Side chain replacements in a nanobody against SpoVG

The target is the putative septation protein SpoVG from Eubacteriales: MKVTAKIVAHLSNEGRLKAIATVCLNNEFLITGVRVVECEKGPCVFMPSRKTKSKEYRDICFPITPELHGQIKAAVLGVYHSQGEETVPAE

The starting nanobody, numbered sequentially rather than by an antibody scheme, is: QLQLVESGGGLVQAGGSLRLSCTASGSTNVMGWFRQGPGKEREFVASIFRKSGRTLYVDSVKGRFTISRDNAKNTLYLQMNSLKSEDTAVYYCAALTLTEYYFDLHWGKGTRVTVSS

Every structure here, and every verdict on binding, is computed rather than measured.

It would seem from the prediction that R50T+E100N leaves affinity for the target higher. The starting nanobody cannot be placed reliably on SpoVG, but this design can. Its N100 rests against target R16 and forms a backbone-to-backbone hydrogen bond with target L17, while T50 has no lasting contact. That makes N100 the more obvious contributor, though neither replacement is tested alone. This design becomes the parent, the best so far and the base for further replacements.

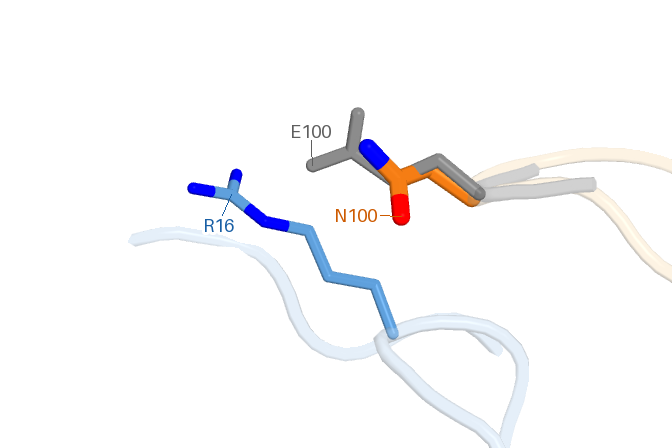
E100N beside target R16, with the old side chain in gray, the new one in orange and the target's residues in blue. These views use one predicted model apiece and draw its polar contacts as dashes; the description keeps to bonds found in a majority of the models.

The model says F49Q weakens the interface. In the parent, F49 leans on target L11, and with glutamine there the nanobody has no dependable placement. Losing a greasy contact may be the cost, although this does not show that the position needs a ring. The parent stays.

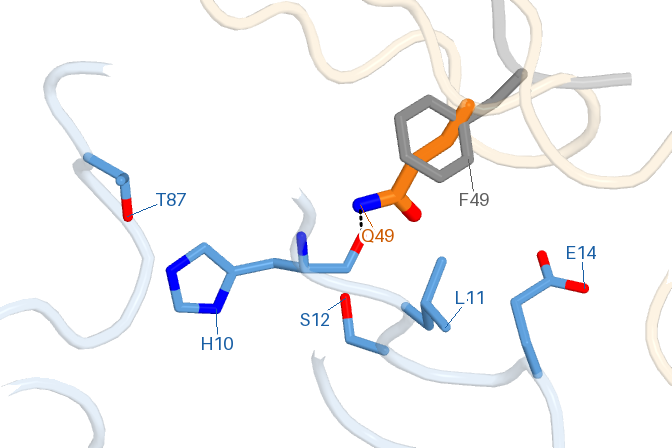
F49Q with target H10, L11, S12, E14 and T87.

Against the parent, Y102E+D104W is predicted to bind far more weakly. The parent's Y102 lies against target R35 and Y57, both on strands, and its D104 hydrogen bonds to that same Y57. The new design cannot be positioned with confidence. Glutamate might look like a partner for arginine, but it lacks the broad, flat face of a tyrosine, and tryptophan removes the acidic group at 104.

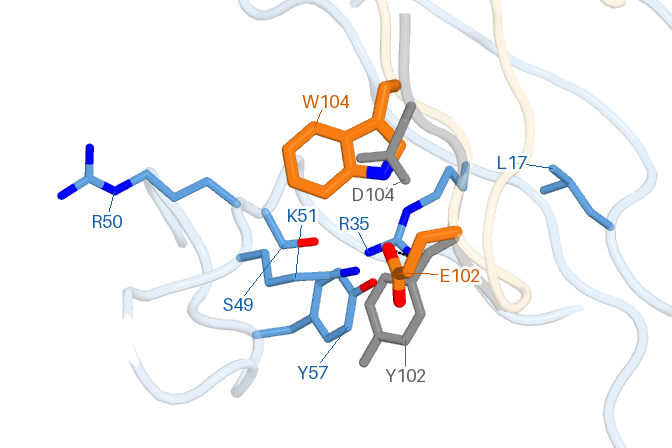
Y102E+D104W among target residues including L17, R35 and Y57.

For Y101D+Y102D, the predicted call is greatly reduced binding. Y101 normally touches target V37 and shares a backbone hydrogen bond with target R35, while Y102 covers target R35 and Y57. With two short, charged aspartates, no clear binding arrangement emerges, plausibly because so much aromatic surface is gone.

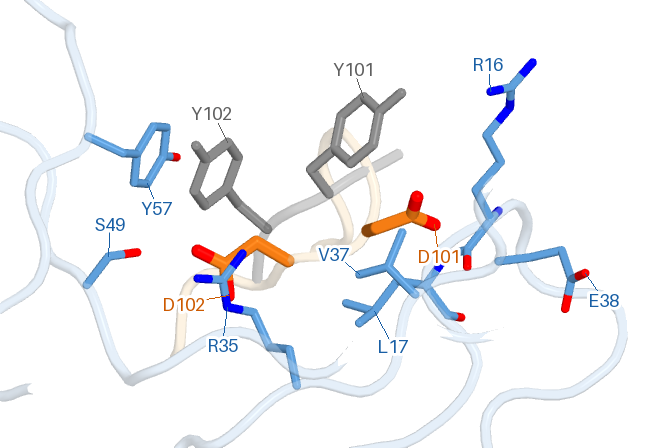
Y101D+Y102D laid onto the parent's pose, near target R16, R35, V37 and Y57.

Modelled affinity appears lower with N100T+Y102F. The parent uses N100 at the target's R16 and L17 loop and Y102 at target R35 and Y57, and this design has no trustworthy placement. Phenylalanine keeps the ring but drops the hydroxyl, while threonine branches close to a hydrogen-bonded stretch of backbone. Either could be responsible.

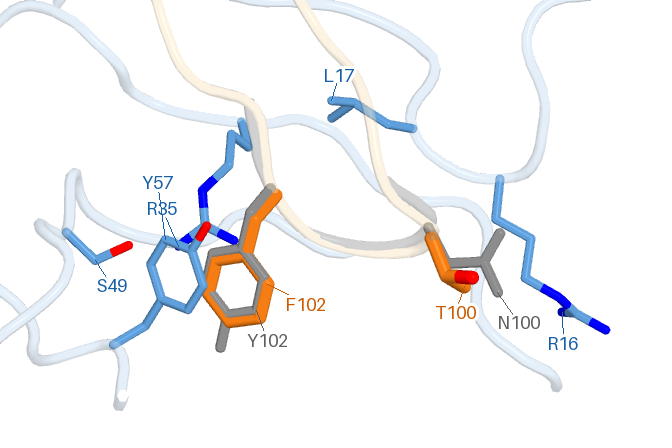
N100T+Y102F with target R16, L17, R35, S49 and Y57.

According to the model, F103V+D104W severely weakens the interface. F103 sits on a largely nonpolar patch formed by target L17, I20, G33 and R35, and valine is probably too short to span it. The design also replaces D104, the hydrogen bond partner of target Y57, and it fails to settle into a definite position.

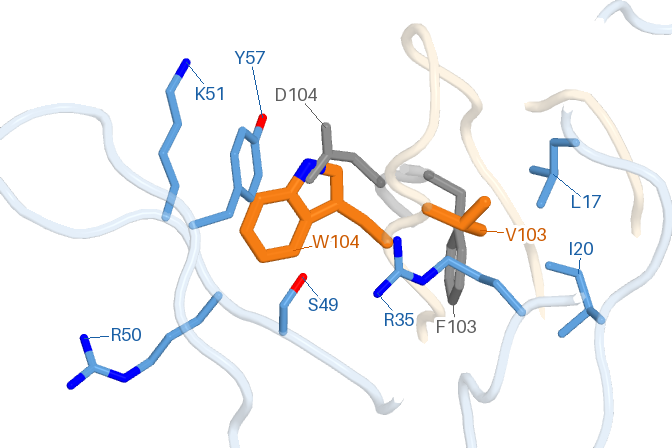
F103V+D104W near target L17, I20, R35 and Y57.

Compared with the parent, V30A+F49S is computed to bind more strongly. V30 had no persistent contact and F49 rested on target L11. Now A30 grazes that leucine, S49 grazes target H10, and the nanobody shifts. Its N29 meets target E14, its F44 meets target V8, and its S47 hydrogen bonds to the backbone of that valine, while L96 leaves target I20.

The ring at 49 is therefore dispensable, at least alongside A30. The smaller pair may allow a seating that glutamine alone does not. Both replacements carry forward.

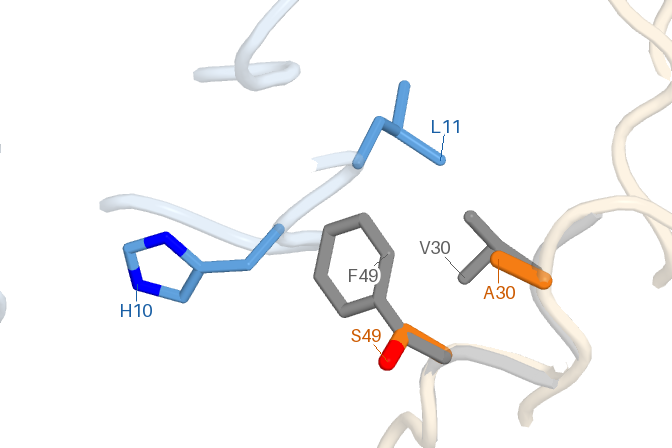
V30A+F49S beside target H10 and L11, with the old binder laid onto the new pose.

Tried on this new parent, Y101D+Y102D draws a prediction of sharply reduced binding. In the shifted arrangement, Y101 contacts target R16 as well as V37, and Y102 still lies against target R35 and Y57. The aspartates again leave the placement unresolved, suggesting that the shift has not eased the reliance on this tyrosine pair.

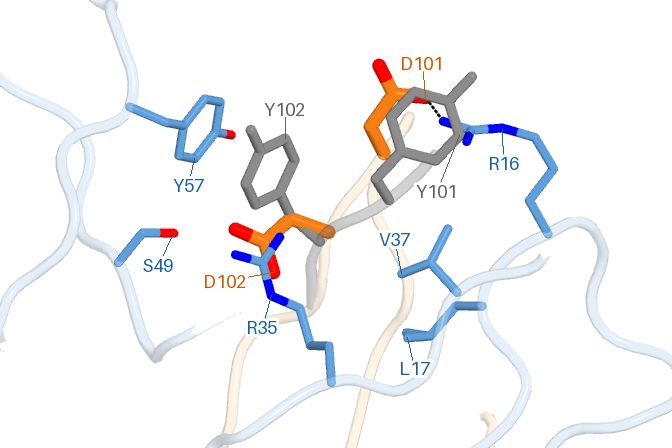
Y101D+Y102D among target residues including R16, R35, V37 and Y57.

It would seem that L98Y+Y102D leaves predicted affinity far lower. The parent's L98 touches E14 in a target loop, and its Y102 touches target R35 and Y57. No reliable complex is found for the new design. A bulky tyrosine may crowd the loop, but the loss of Y102 is a feature shared with several earlier setbacks.

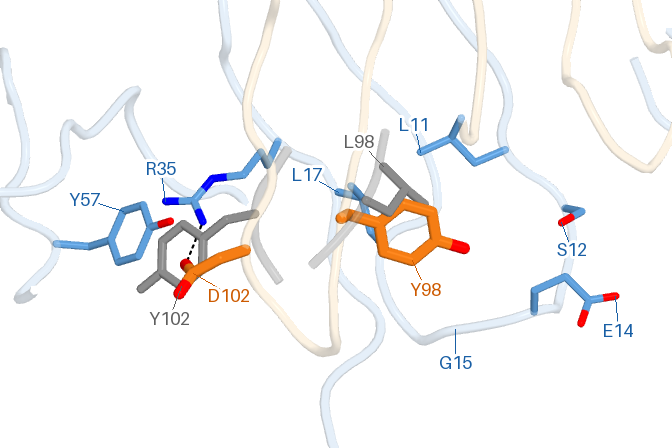
L98Y+Y102D near target E14, L17, R35 and Y57.

The model says L98A+F103Y strengthens the interface. A98 gives up the leucine's contact with target E14 and only brushes target N13 and L17. Y103 keeps target L17, I20 and R35, though not G33. Elsewhere, N100 gains hydrogen bonding to the backbone of target R16, the nanobody's K51 moves from target N13 to S12, and N29 lets go of target E14.

A smaller residue at 98 may help the neighboring backbones meet, but the two replacements cannot be separated. Both enter the parent.

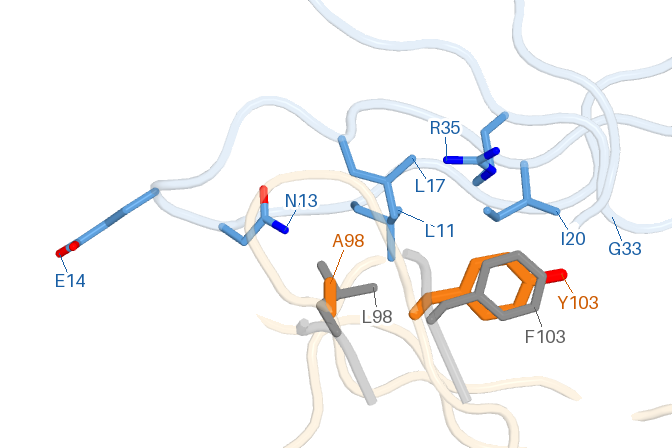
L98A+F103Y near target N13, E14, L17, I20, G33 and R35.

Set against the parent, K51R+T99I is predicted to be about equivalent. Arginine rests on target S12 just as lysine did. I99 loses the threonine's faint contact with target N13 and L17, and N100 loses its packing and hydrogen bonds with target R16. The contacts do not explain why this costs so little. Neither replacement is kept.

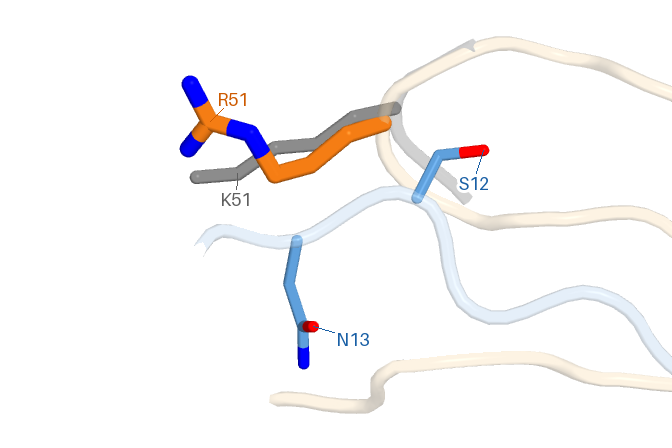
K51R beside target S12 and N13.

For N29D, the predicted call is essentially no change in binding. Asparagine skims the target from H10 to N13, and the similarly shaped aspartate skims H10 to S12. The nanobody's L96 also regains target I20. Such light contact seems to tolerate a charge, and the parent keeps N29.

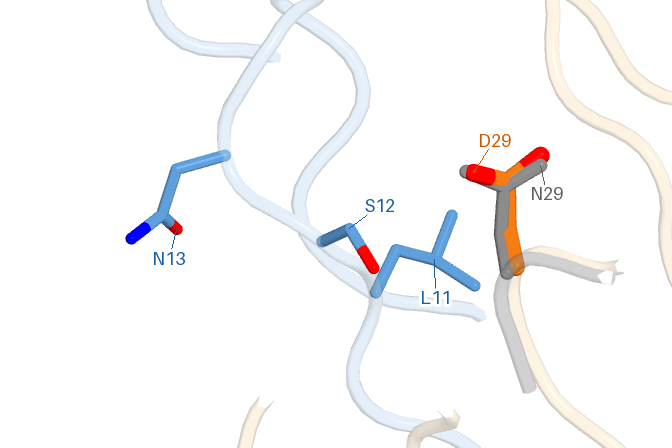
N29D beside target L11, S12 and N13.

Computed affinity appears higher with L105Y. Leucine had no regular partner, whereas tyrosine just reaches the nonpolar target residues V8 and I20. Hydrogen bonds involving backbone also appear elsewhere, linking the nanobody's N29 and K51 to target S12 and its S49 to target H10. Since the direct contact is light, the longer side chain may work partly by adjusting how the whole nanobody sits. Y105 joins the parent.

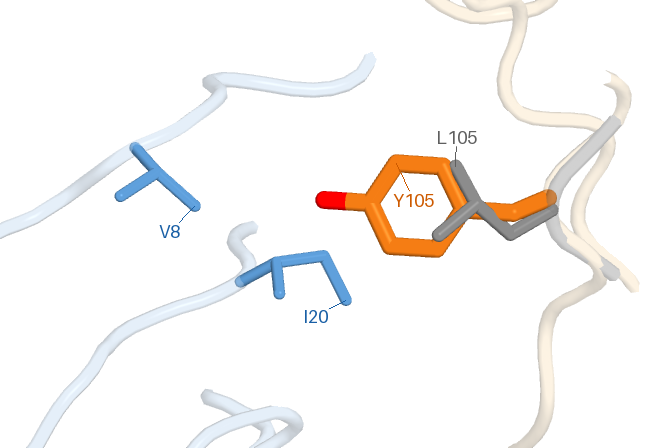
L105Y beside target V8 and I20.

The model finds that Y102V greatly weakens the interface. Valine still touches target Y57 but no longer reaches target R35. A98 and T99 lose their hold on target N13, and new contacts from A30 to target L11 and from N100 to target N13 do not compensate. As a lone replacement, this is the clearest evidence that Y102 matters, probably because its ring can span the arginine and the tyrosine together.

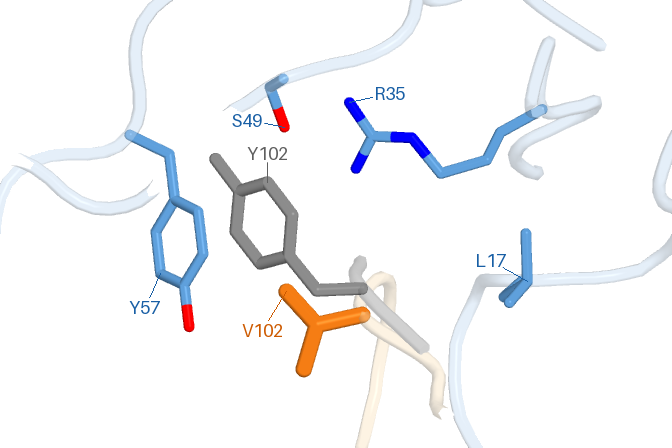
Y102V with target L17, R35, S49 and Y57.

Relative to the parent, T99E+Y103P is expected to bind far more weakly. E99 loses the backbone hydrogen bond between T99 and target N13, while P103 still touches target L17, I20 and R35. Hydrogen bonds from the nanobody's N29 to target S12 and from its S49 to target H10 disappear, although R54 gains one to the backbone of target Q83. Proline may distort the binding loop, and touching the same neighbors need not mean fitting them equally well.

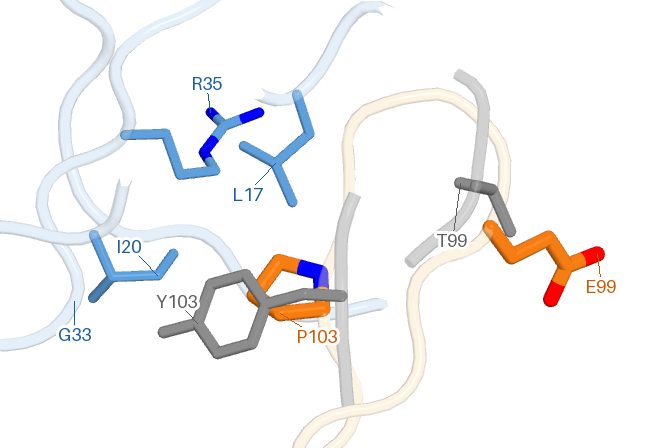
T99E+Y103P with target L17, I20, G33 and R35.

On S47W+Y102V, the prediction is a steep drop in binding. The small S47 lies against target A9 and hydrogen bonds to the backbone of target V8, where tryptophan could be hard to accommodate. The design has no convincing placement, but Y102V is very costly by itself, so the effect of W47 remains uncertain.

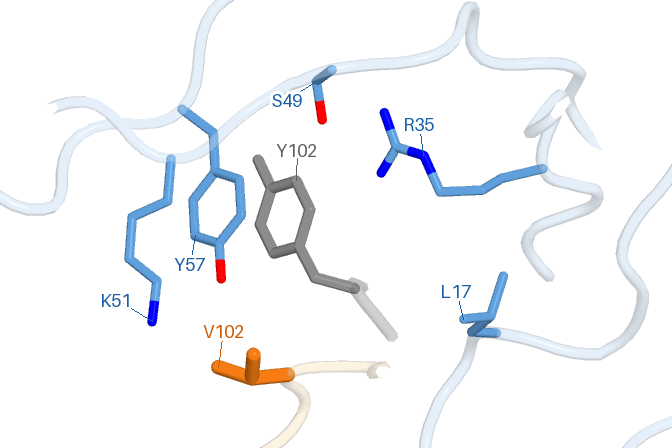
Y102V laid onto the parent's pose, near target L17, R35 and Y57.

It would seem that T55Y+Y103F leaves modelled affinity higher. T55 touched target V88, whereas Y55 lies along target E86 and T87 near the end of the chain and pairs its backbone with that of E86. The restored F103 adds target G33 to its contacts with L17, I20 and R35. The broader side chain at 55 may steady the target's tail, though the gain could come from either position. Both are carried forward.

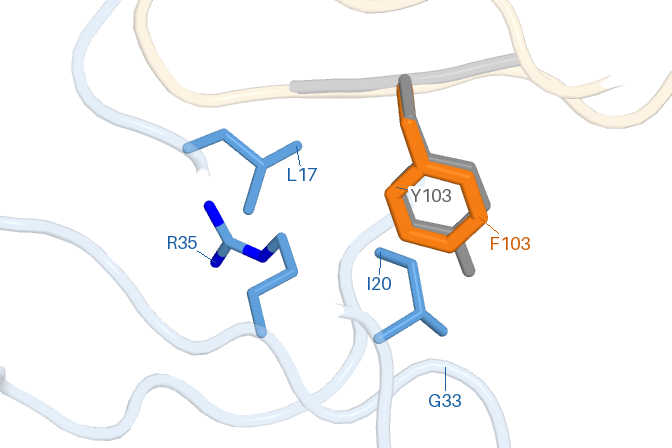
Y103F with target L17, I20, G33 and R35.

The model says I48F+Y102V weakens the interface by a wide margin. I48 only grazes target V88 in the parent, while Y102 bridges target R35 and Y57. The new design's position is uncertain. Losing the tyrosine could account for the drop, so little can be concluded about phenylalanine at 48.

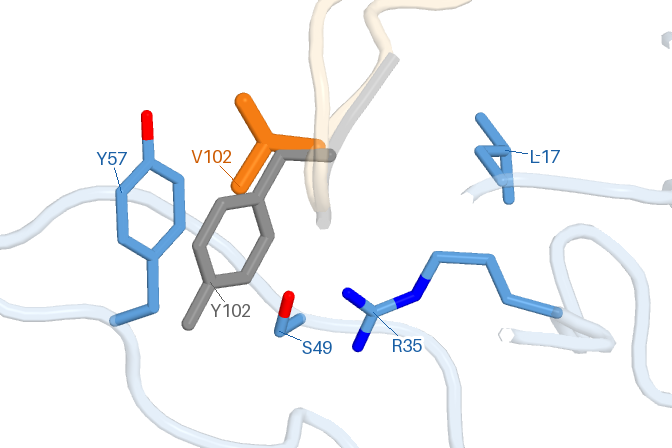
Y102V beside target L17, R35, S49 and Y57.

Next to the parent, T50N+L96T is predicted to bind much more weakly. L96 spans target L11 and I20, but the shorter, more polar threonine reaches only I20. N50 loses a slight touch on target S12, and N29 loses both its contact with target L11 and its hydrogen bonds to target S12. Poorer hydrophobic packing may loosen this whole edge, although N50 could share the blame. The parent is retained.

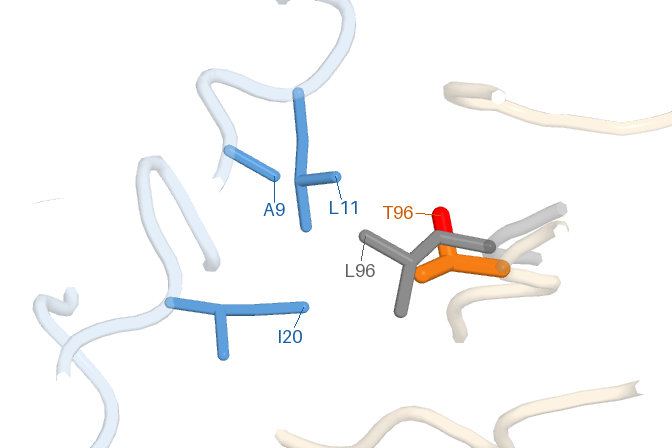
L96T beside target A9, L11 and I20.

The best design overall is the one produced by T55Y+Y103F, and it is predicted to bind far better than the start, with a confidently modelled interface. It differs from the start by V30A+F49S+R50T+T55Y+L98A+E100N+L105Y.

Its sequence is: QLQLVESGGGLVQAGGSLRLSCTASGSTNAMGWFRQGPGKEREFVASISTKSGRYLYVDSVKGRFTISRDNAKNTLYLQMNSLKSEDTAVYYCAALTATNYYFDYHWGKGTRVTVSS

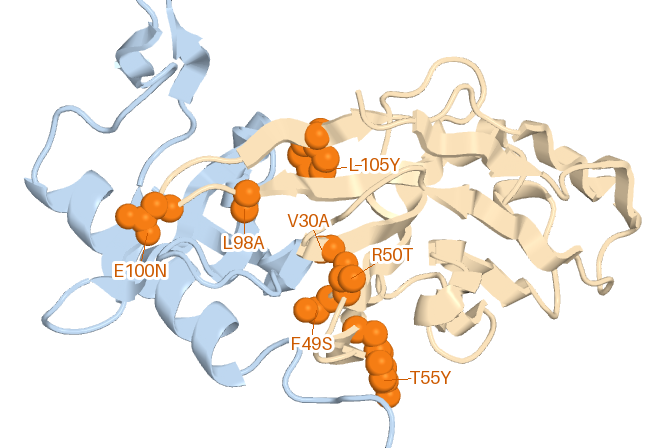
The whole final complex, with the target in pale blue, the binder in pale orange and the side chains that differ from the start as orange spheres.

The predictions favor a binder built around an aromatic run at positions 101 to 103. Y101 meets target R16 and V37, Y102 spans target R35 and Y57, and phenylalanine or tyrosine at 103 covers target L17, I20 and R35. The case for Y102 is the most direct. Beside this run, the favored design has a hydrophobic leucine at 96 for target L11 and I20, and a tyrosine at 105 reaching toward target V8 and I20.

Around that core, the predictions favor small or polar residues and hydrogen bonds to the target's backbone: S47 at target V8, N29 and S49 at target S12, and N100 at target R16 and L17, with A98 and T99 beside target N13. Larger side chains extend the interface, with F44 on target V8, L56 across target I7 to H10, and Y55 along target E86 and T87.

Above all, they argue against shrinking Y102. Designs with acidic residues at 101 or 102, valine or proline at 103, tryptophan at 47 or 104, or threonine at 96 also fare much worse, though each of those comes paired with another replacement. Glutamine at 49 is disfavored on its own, while serine there, together with alanine at 30, is favored.